The target is a transferase from an unclassified Microbacterium. Its binding site spreads across strands and adjoining loops, where exposed aromatic and aliphatic side chains lie among charged ones.

Target sequence: MGKNYVDIENDLGETLRYRKHVNGRGLIAHGAKVHPSAIVDSGAYVEPGVQIAAGAHVGRGVWVESGAIIGPDAEIAPLAHIGSRAAIGAGAKIGVRTQVGTDARVAVGSLIGDDEIIADGERVATDRRGLRLAA

Starting minibinder, a helical protein of 93 residues: GDEEEEEDEDLKFLYHIRRNIPKIPDPRELVKLLNEYMEQVPHFLRENLELLRDFLESYYRFMKRYEDVDDEDTKMVMEALKEFLEKIERELQ

A model of the two together, with the target as the first chain:
């Protein structure tokens, strides 16, 4: 509990305080709500207004933008980018380096592969093998 | 301690690298910025340097997959990224 935060100036010139998460040491901005059982790995940045539910795993180097919601037991692989206000359903798995757009929604249990781009506002669901379901 | 302060400085720098690189539309300005960032490689703690490498590789893979790699501006940026990555690899050995 000593010094376990980093003050970072954002693009608007505001200094925001990020705290190192107890479970993984990733950076959690003031104003984010991260369940203690969630793992947020080193190098991850979780911006204000983000909610990360129990059992979720935010991998190394992941960036979770403001207002995103990460459901229970969701797994976000390293270096993925979760856009503002995006919603990742419970148990969904997001692949390495995948980009999830602003306001996008990934359905419960979906398997999204590596290096994918989910467009802003896109709603995606997959079956248990990761094949996209018809809209 | 002093190691935590060095880690914190690396994390602040990584924050700005990751936000700035994707936002700069002018390829010459981006190359200039990449070269400036590259000067910081010897000052990074090893763990954070590995994270920087992973991010730059991710960005390079994105450009190679989604950009027109025959475009001269794209080539200029990709070459700067490659040079940056090579410098990191030499430091990591």
């Amino acid at each position: 509990m000593g010094k376990n935060y980093v003050d970072i100036e954002n693009d608007l010139g505001e200094t925001l305080r990020y705290r190192k998460h107890v479970n993984g040491r990733g950076l959690i901005a003031h104003g984010a709500k991260v369940h203690p059982s969630a793992i947020v790995d080193s190098g991850a940045y979780v911006e204000p207004g983000v909610q990360i539910a129990a059992g979720a795993h935010v991998g190394r180097g992941v960036w979770v933008e403001s207002g995103a919601i990460i459901g229970p037991d969701a797994e976000i692989a390293p270096l993925a980018h979760i856009g503002s206000r995006a919603a990742i359903g419970a148990g969904a798995k997001i692949g390495v380096r995948t980009q999830v757009g602003t306001d996008a929604r990934v359905a419960v249990g979906s398997l999204i592969g590596d290096d994918e781009i989910i467009a802003d506002g896109e709603r995606v669901a997959t079956d248990r093998r990761g094949l996209r379901l018809a809209a | 301690g002093d190691e935590e302060e060095e880690e914190d400085e690396d994390l602040k720098f990584l924050y700005h690298i990751r936000r700035n690189i994707p936002k700069i539309p002018d390829p010459r300005e981006l190359v200039k910025l990449l070269n400036e960032y590259m000067e910081q490689v010897p000052h990074f703690l090893r763990e954070n340097l590995e994270l920087l490498r992973d991010f730059l590789e991710s960005y390079y893979r994105f450009m190679k997959r989604y950009e027109d790699v025959d475009d001269e501006d794209t080539k200029m940026v990709m070459e700067a990224l490659k040079e940056f990555l090579e410098k990191i690899e030499r430091e990591l050995q």

Every verdict here rests on a computed assessment of a predicted structure, with no affinity measured.

At the start, binder helix 1 lays Tyr15 against target Ile8, Tyr45 and Trp63, while helix 3 runs past target Arg60, Leu79, Arg97, Asp115 and Ile117. Each mutant is made from the current lead, initially this design, and compared with it. All changes are in the binder.

What does L14P+E47Q+Y66Q do to the starting design?

It is predicted to be strongly deleterious. Binder Leu14 and Glu47 only graze target Tyr45 and Arg60, whereas Tyr66 rests on target Ile117. The mutant cannot be placed reliably, so its contacts are unknown. Proline lacks a backbone amide hydrogen and may disrupt helix 1, and glutamine may cover Ile117 less well than a ring does.

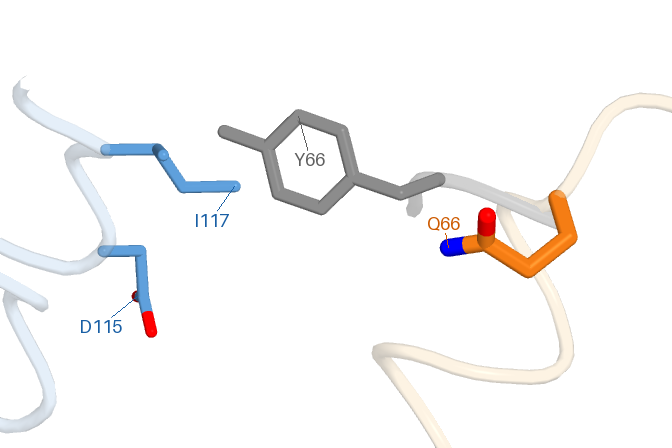
Y66Q is shown near target Asp115 and Ile117, with the old side chain gray, the new one orange and target residues blue. These views use one predicted model apiece and draw its polar contacts as dashes; only those that persist from model to model count as bonds in the text.

How does R19M+F55Y+S58P fare?

The predicted effect is negative, and no dependable bound arrangement emerges. In the current lead, Arg19 lies against target Trp63 and forms salt bridges with Asp11 and Glu47, which methionine cannot do. On helix 3, Phe55 brushes target Leu79 and Ser58 meets target Arg97. A proline within that helix is as plausible a cause as the lost charge.

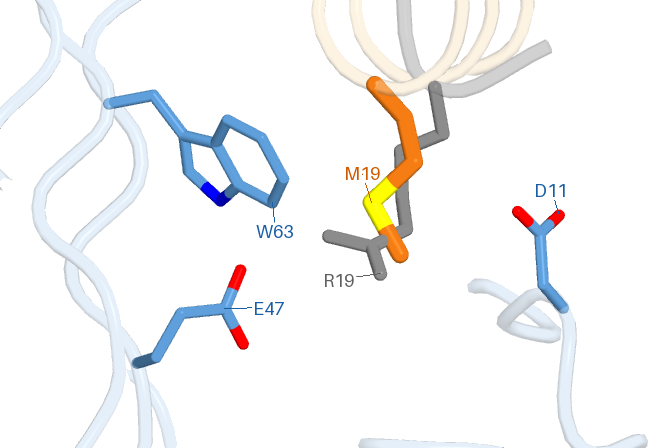
R19M is shown with target Asp11, Glu47 and Trp63.

What follows from R18E+D54E+F55Y+R61M?

This set is computed to be highly unfavorable. Beforehand, binder Arg18 hydrogen bonds to the backbone of target Gly61, while Asp54 and Arg61 pair with target Arg60 and Asp115. With no trustworthy structure for the mutant, we can only infer that removing both arginines costs each helix a polar anchor.

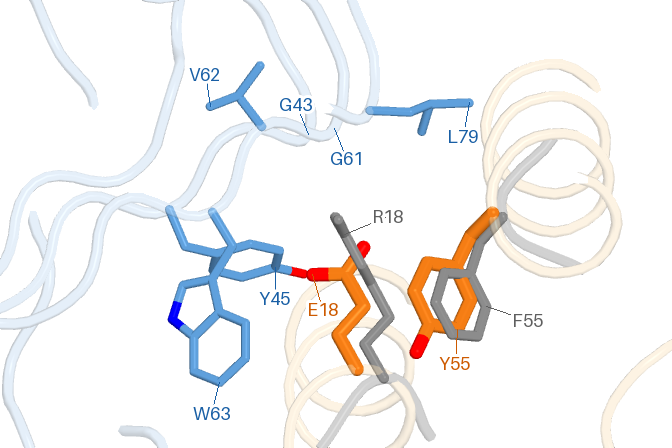
R18E and F55Y appear near target Tyr45, Gly61, Trp63 and Leu79.

Does E4Q+E5R+R18Y+Y66F help or hurt?

It is predicted to be deleterious. Binder Tyr18 leans on target Tyr45 but gives up arginine's contacts with target Gly61 and Trp63. Phe66 no longer holds target Ile117, and the salt bridge from binder Asp8 to target Lys20 disappears. Positions 4 and 5 hardly engage the target in either design, so the losses elsewhere seem likelier causes.

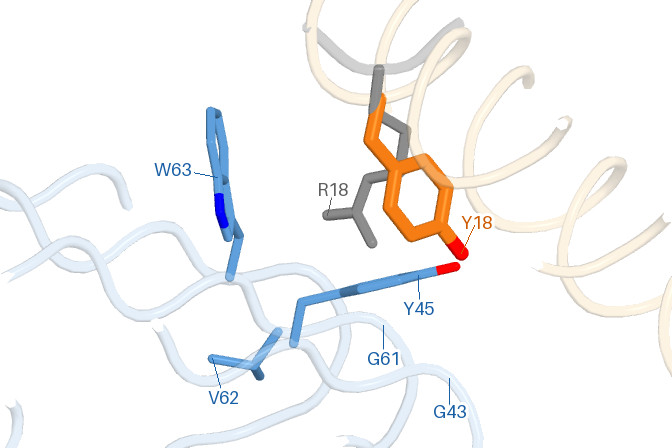
R18Y is drawn beside target Tyr45, Gly61 and Trp63.

What is the effect of E7R+L11K+R19K+K23R, all on helix 1?

The mutant is predicted to be neutral and is not kept. Binder Lys11 preserves leucine's contact with target Leu27 and its backbone hydrogen bond to target Tyr45, and Arg23 still pairs with target Asp11. However, binder positions 7, 8 and 19 lose their salt bridges, and Arg7 approaches the like charge of target Arg25. Those bridges may be worth little, as is common for ion pairs exposed to water.

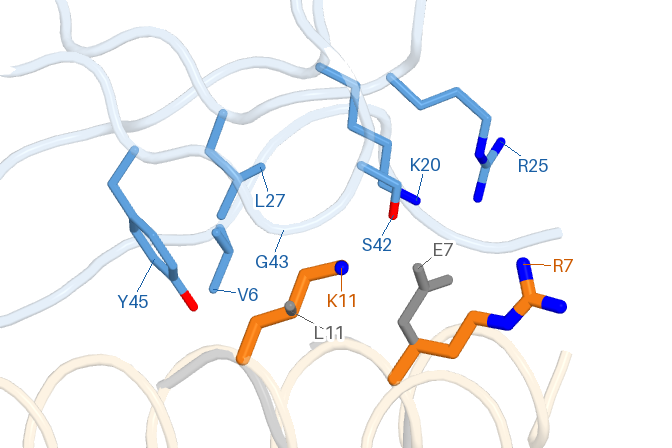
L11K and E7R are shown with target Lys20, Arg25, Leu27 and Tyr45.

Where does L14Y+R19Y+R61H leave the design?

The combination is computed to be unfavorable, with no reliable placement on the target. It enlarges binder residue 14 beside target Tyr45 and removes the arginines that pair with target Asp11, Glu47 and Asp115. Since the previous mutant tolerates losing the bridges at position 19, added bulk or the loss of both positive charges may matter more.

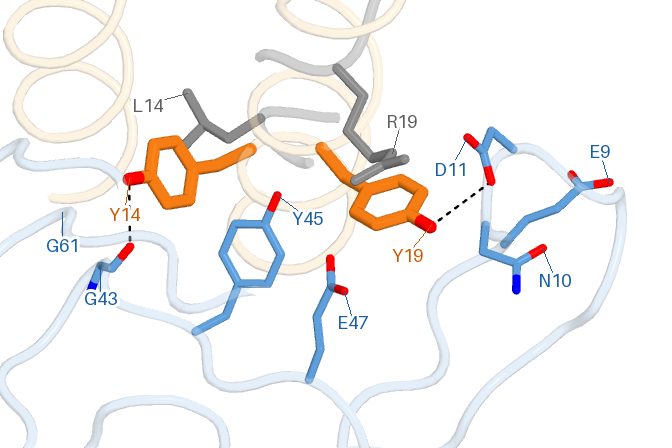
R19Y and L14Y appear alongside target Asp11, Tyr45 and Glu47.

What should we expect of K12E+R65L+Y66H?

The predicted effect is positive, and this mutant becomes the current lead. Binder Lys12 touches target Val6, whereas Glu12 lies against target Ile8 and hydrogen bonds to the backbone of Glu9. Binder His16 now bonds to that backbone too, and Asp8 switches from target Lys20 to Lys3. On helix 3, Leu65 loses a hydrogen bond but stays against target Asp115, and His66 retains target Ile117. Satisfying the target strand's polar backbone plausibly explains the gain, though no change is tested alone.

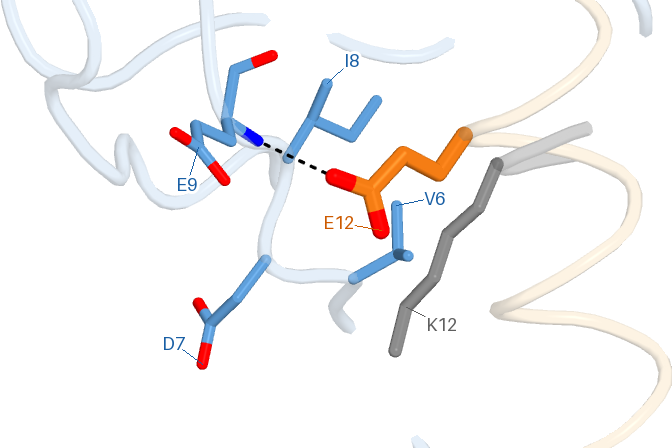
K12E is shown along target Val6, Asp7, Ile8 and Glu9.

How does D8V+R19K+S58Y+H66F compare with the current lead?

It is computed to be strongly unfavorable, and its position on the target is uncertain. Valine cannot keep the salt bridge from binder Asp8 to target Lys3, and tyrosine may be too large where Ser58 meets target Arg97. Lys19 has already appeared in a neutral mutant, making it a weaker suspect, while Phe66 has previously lost touch with target Ile117.

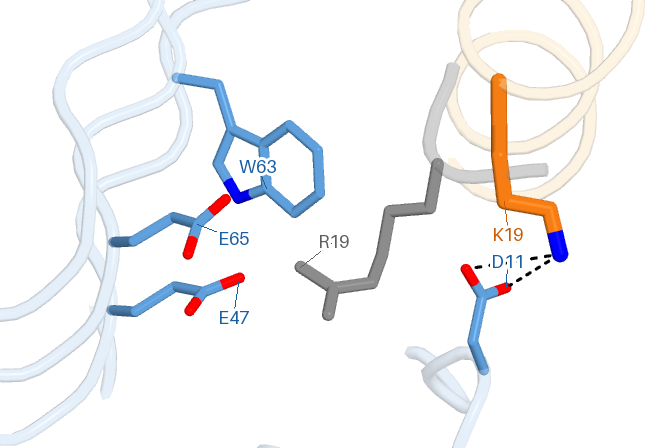
R19K is drawn with target Asp11, Glu47, Trp63 and Glu65.

What comes of P25K+L33K+F55H?

The predicted effect is negligible, so the current lead stays. Binder positions 25, in a loop, and 33, on helix 2, make no lasting target contact before or after. His55 settles against target Gly61, whereas phenylalanine only skims target Leu79. Meanwhile binder Arg18 loses a hydrogen bond to the backbone of target Gly43, perhaps offsetting the new contact.

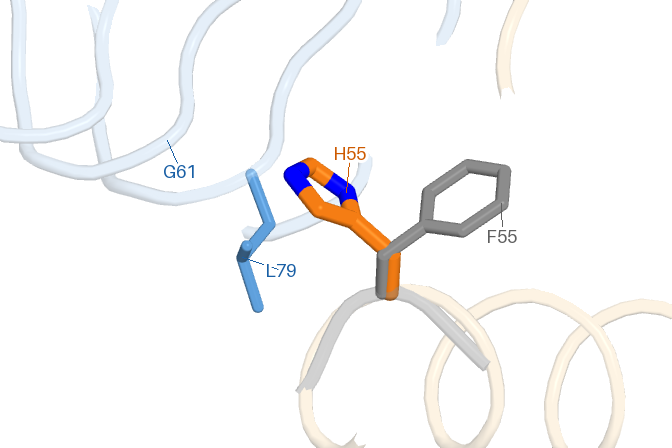
F55H appears beside target Gly61 and Leu79.

How does the interface respond to L11F+E12D+L14F?

These changes are predicted to be severely deleterious, leaving no credible bound model. Binder Leu11 sits against target Leu27, and both it and Leu14 lie near target Tyr45, so two phenylalanines may crowd helix 1 away. Aspartate keeps the charge of Glu12 but is one carbon shorter, and may fall short of the backbone of target Glu9.

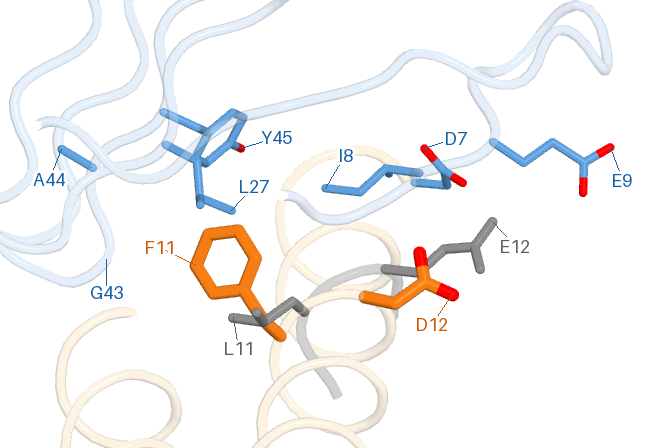
L11F and E12D are shown with target Ile8, Glu9, Leu27 and Tyr45.

What happens with E6Q+P22V+S58A?

This mutant is predicted to be beneficial, and all three changes carry forward. Binder Ala58 touches target Leu79 as well as Arg97, which serine already meets. Val22 just reaches target His81, where proline has no steady partner, and position 6 stays out of contact. Alanine favors helices and valine restores a backbone amide hydrogen, so better helix formation may contribute alongside the added packing.

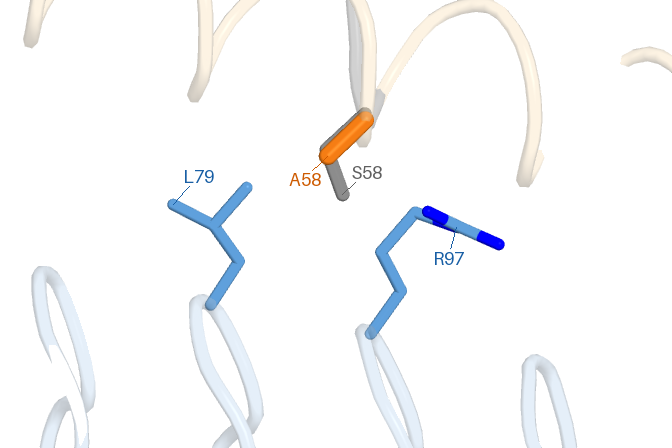
S58A is drawn with target Leu79 and Arg97.

What is the verdict on Y15I+K23L+E50Q+L51H?

The predicted effect is large and negative. In the current lead, Tyr15 nestles among target Ile8, Asn10 and Tyr45, and Lys23 pairs with target Glu65. On helix 3, Glu50 grazes target Arg60 and Leu51 covers target Gly43. The mutant's contacts cannot be assigned, but isoleucine probably fills the broad aromatic site poorly, and leucine cannot supply the salt bridge.

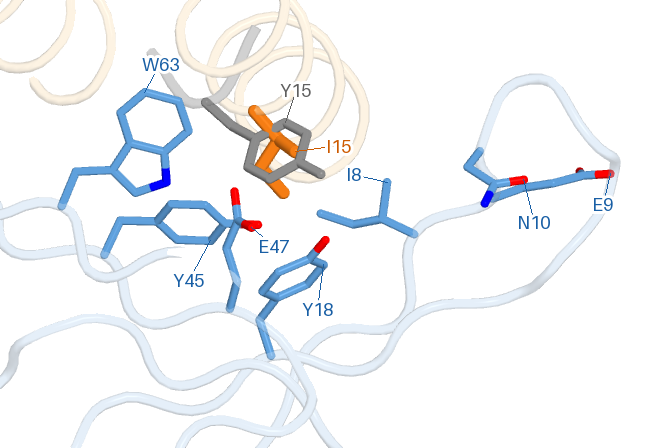
Y15I appears among target Ile8, Asn10, Tyr45, Glu47 and Trp63.

How does E4A+Y15W+R18M+E50R turn out?

It is computed to be neutral and is set aside. Binder Trp15 keeps tyrosine's packing partners and adds hydrogen bonds to target Tyr18 and Glu47, suggesting that another large ring fits here. Binder Met18 exchanges a hydrogen bond to target Gly61 for contact with target Tyr45 and Trp63. Possibly balancing these gains, Ala4 loses a bond to the backbone of target Lys3, and Arg19 loses its bridge to target Glu47.

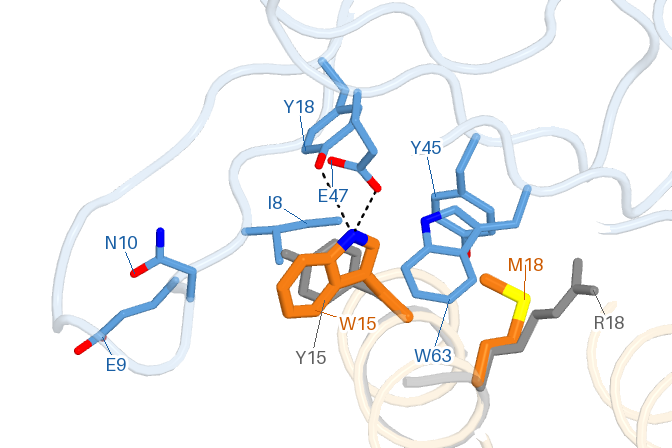
Y15W and R18M are shown with target Ile8, Tyr18, Tyr45, Glu47 and Trp63.

What does R18M+E36K+F55H+E67Y do?

The set is computed to be favorable and becomes the current lead. Binder Met18 again trades the bond to target Gly61 for the rings of Tyr45 and Trp63, good partners for a flexible, sulfur-containing side chain. His55 covers target Gly61 and Leu79, while Lys36 and Tyr67 make no steady contact. Binder Tyr15 gains a hydrogen bond to target Glu47 as Arg19 loses its bridge there, and contacts with target Leu27 and Asn10 lapse.

Met18 and His55 have each appeared in a neutral mutant. They may work together, with histidine attending to Gly61 once arginine leaves, but the accompanying changes prevent a firm conclusion.

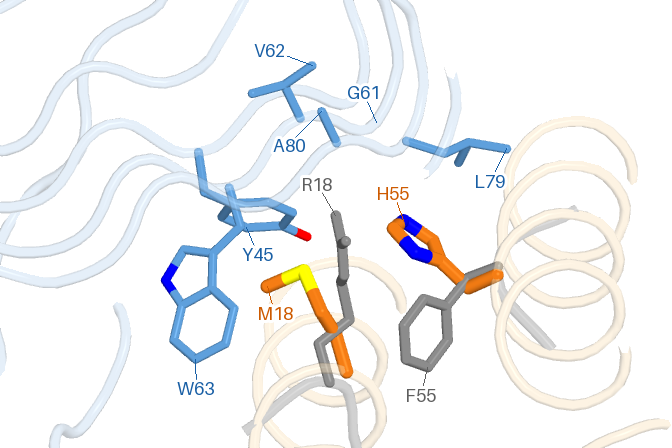
R18M and F55H are drawn near target Tyr45, Gly61, Trp63 and Leu79.

Which way does M18Y+F62K+D70E move the design?

Its predicted effect is negative. Binder Tyr18 keeps target Trp63 but leaves Tyr45 for His81. Lys62 hydrogen bonds to target Gln99, which phenylalanine lies against, and still touches target Ile117. Loop residue 70 has no steady contact. Although packing with target Leu27 and Asn10 returns, binder Glu12 and Tyr15 lose their hydrogen bonds and Lys23 leaves target Trp63, hinting that helix 1 shifts.

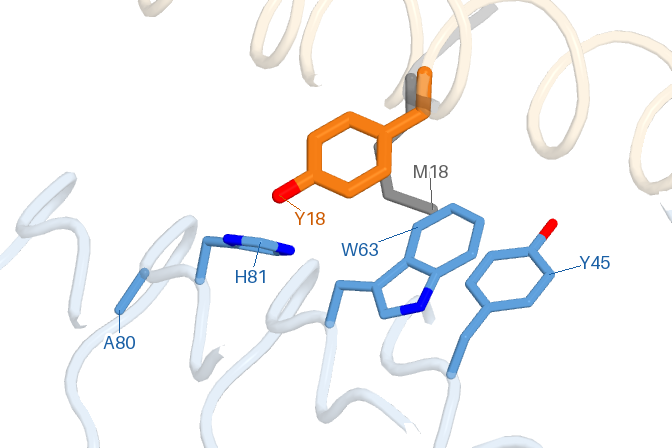
M18Y is shown with target Tyr45, Trp63, Ala80 and His81.

And what of M18Y+I24T+K87Y?

It is predicted to be deleterious. Binder positions 24, in a loop, and 87, on helix 4, have no steady target contact, so this is a cleaner test of residue 18, although effects on the fold remain possible. Tyrosine touches only target Trp63, and added contacts with target Gly2, Leu27 and Glu47 do not compensate. Methionine's ability to span both target rings probably matters.

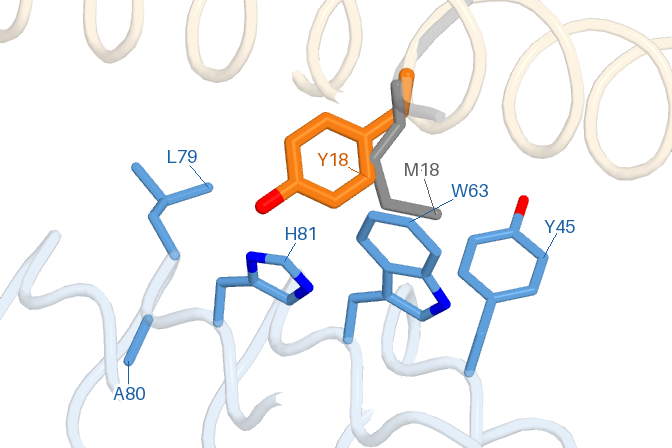
M18Y appears beside target Tyr45, Trp63, Leu79 and His81.

What results from R19E+L65F+H66N?

This mutant is computed to be very unfavorable and has no well-defined bound position. Binder Arg19 pairs with target Asp11 and rests on Trp63, so glutamate would bring negative charge into an acidic neighborhood. Repulsion is a reasonable inference, but Phe65 also adds bulk beside target Asp115, and Asn66 may not reproduce histidine's bond to that residue's backbone or its contact with target Ile117.

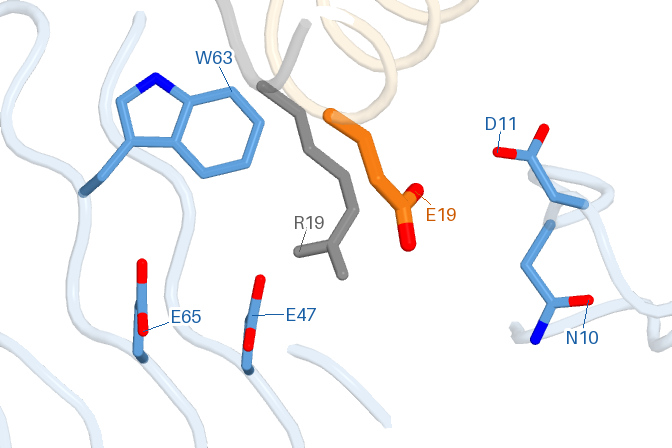
R19E is drawn among target Asp11, Glu47, Trp63 and Glu65.

How does D8F+R19W+H55L perform?

The predicted effect is negative. Binder Phe8 spreads over target Tyr5, Val6 and Lys20, and Trp19 stays against target Asp11 and Trp63, but the salt bridges to Lys3 and Asp11 are gone. Leu55 keeps target Leu79 without Gly61, and binder Glu12 loses its bond to the backbone of target Glu9. The extra nonpolar contact apparently does not repay these losses.

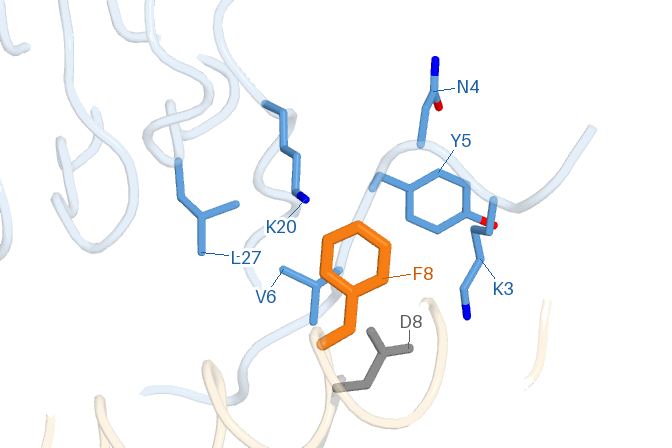
D8F is shown near target Lys3, Tyr5, Val6 and Lys20.

The best design overall carries E6Q+K12E+R18M+P22V+E36K+F55H+S58A+R65L+Y66H+E67Y. It is computed to be far more favorable than the start, and its interface is predicted with confidence.

Final sequence: GDEEEQEDEDLEFLYHIMRNIVKIPDPRELVKLLNKYMEQVPHFLRENLELLRDHLEAYYRFMKLHYDVDDEDTKMVMEALKEFLEKIERELQ

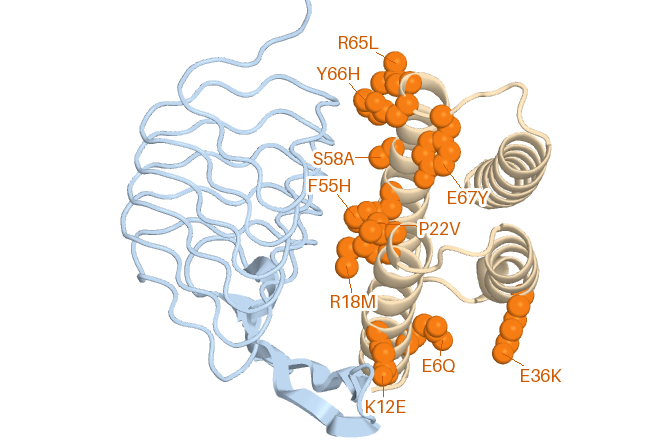
The whole final complex is shown with the target pale blue, the binder pale orange and side chains that differ from the start as orange spheres.

On binder helix 1, the predictions favor a nonpolar center over target Ile8, Tyr45 and Trp63: a large aromatic able to hydrogen bond at 15, methionine at 18 and valine at 22. Polar residues flank it, with Glu12 and His16 bonding to the backbone of target Glu9, Asp8 facing target Lys3, and positive side chains at 19 and 23 facing target Asp11 and Glu65.

On helix 3, they favor Asp54 and Arg61 opposite target Arg60 and Asp115, histidine at 55 over target Gly61 and Leu79, and a small residue at 58 against target Arg97. Binder Phe62, Leu65 and His66 cover the patch formed by target Gln99, Asp115 and Ile117.

Because the changes come in groups, each preference is an inference. With that caution, the predictions argue against new prolines within the contacting helices, bulky rings at 11, 14 or 58, tyrosine at 18, negative charge at 18 or 19, and loss of the aromatic ring at 15.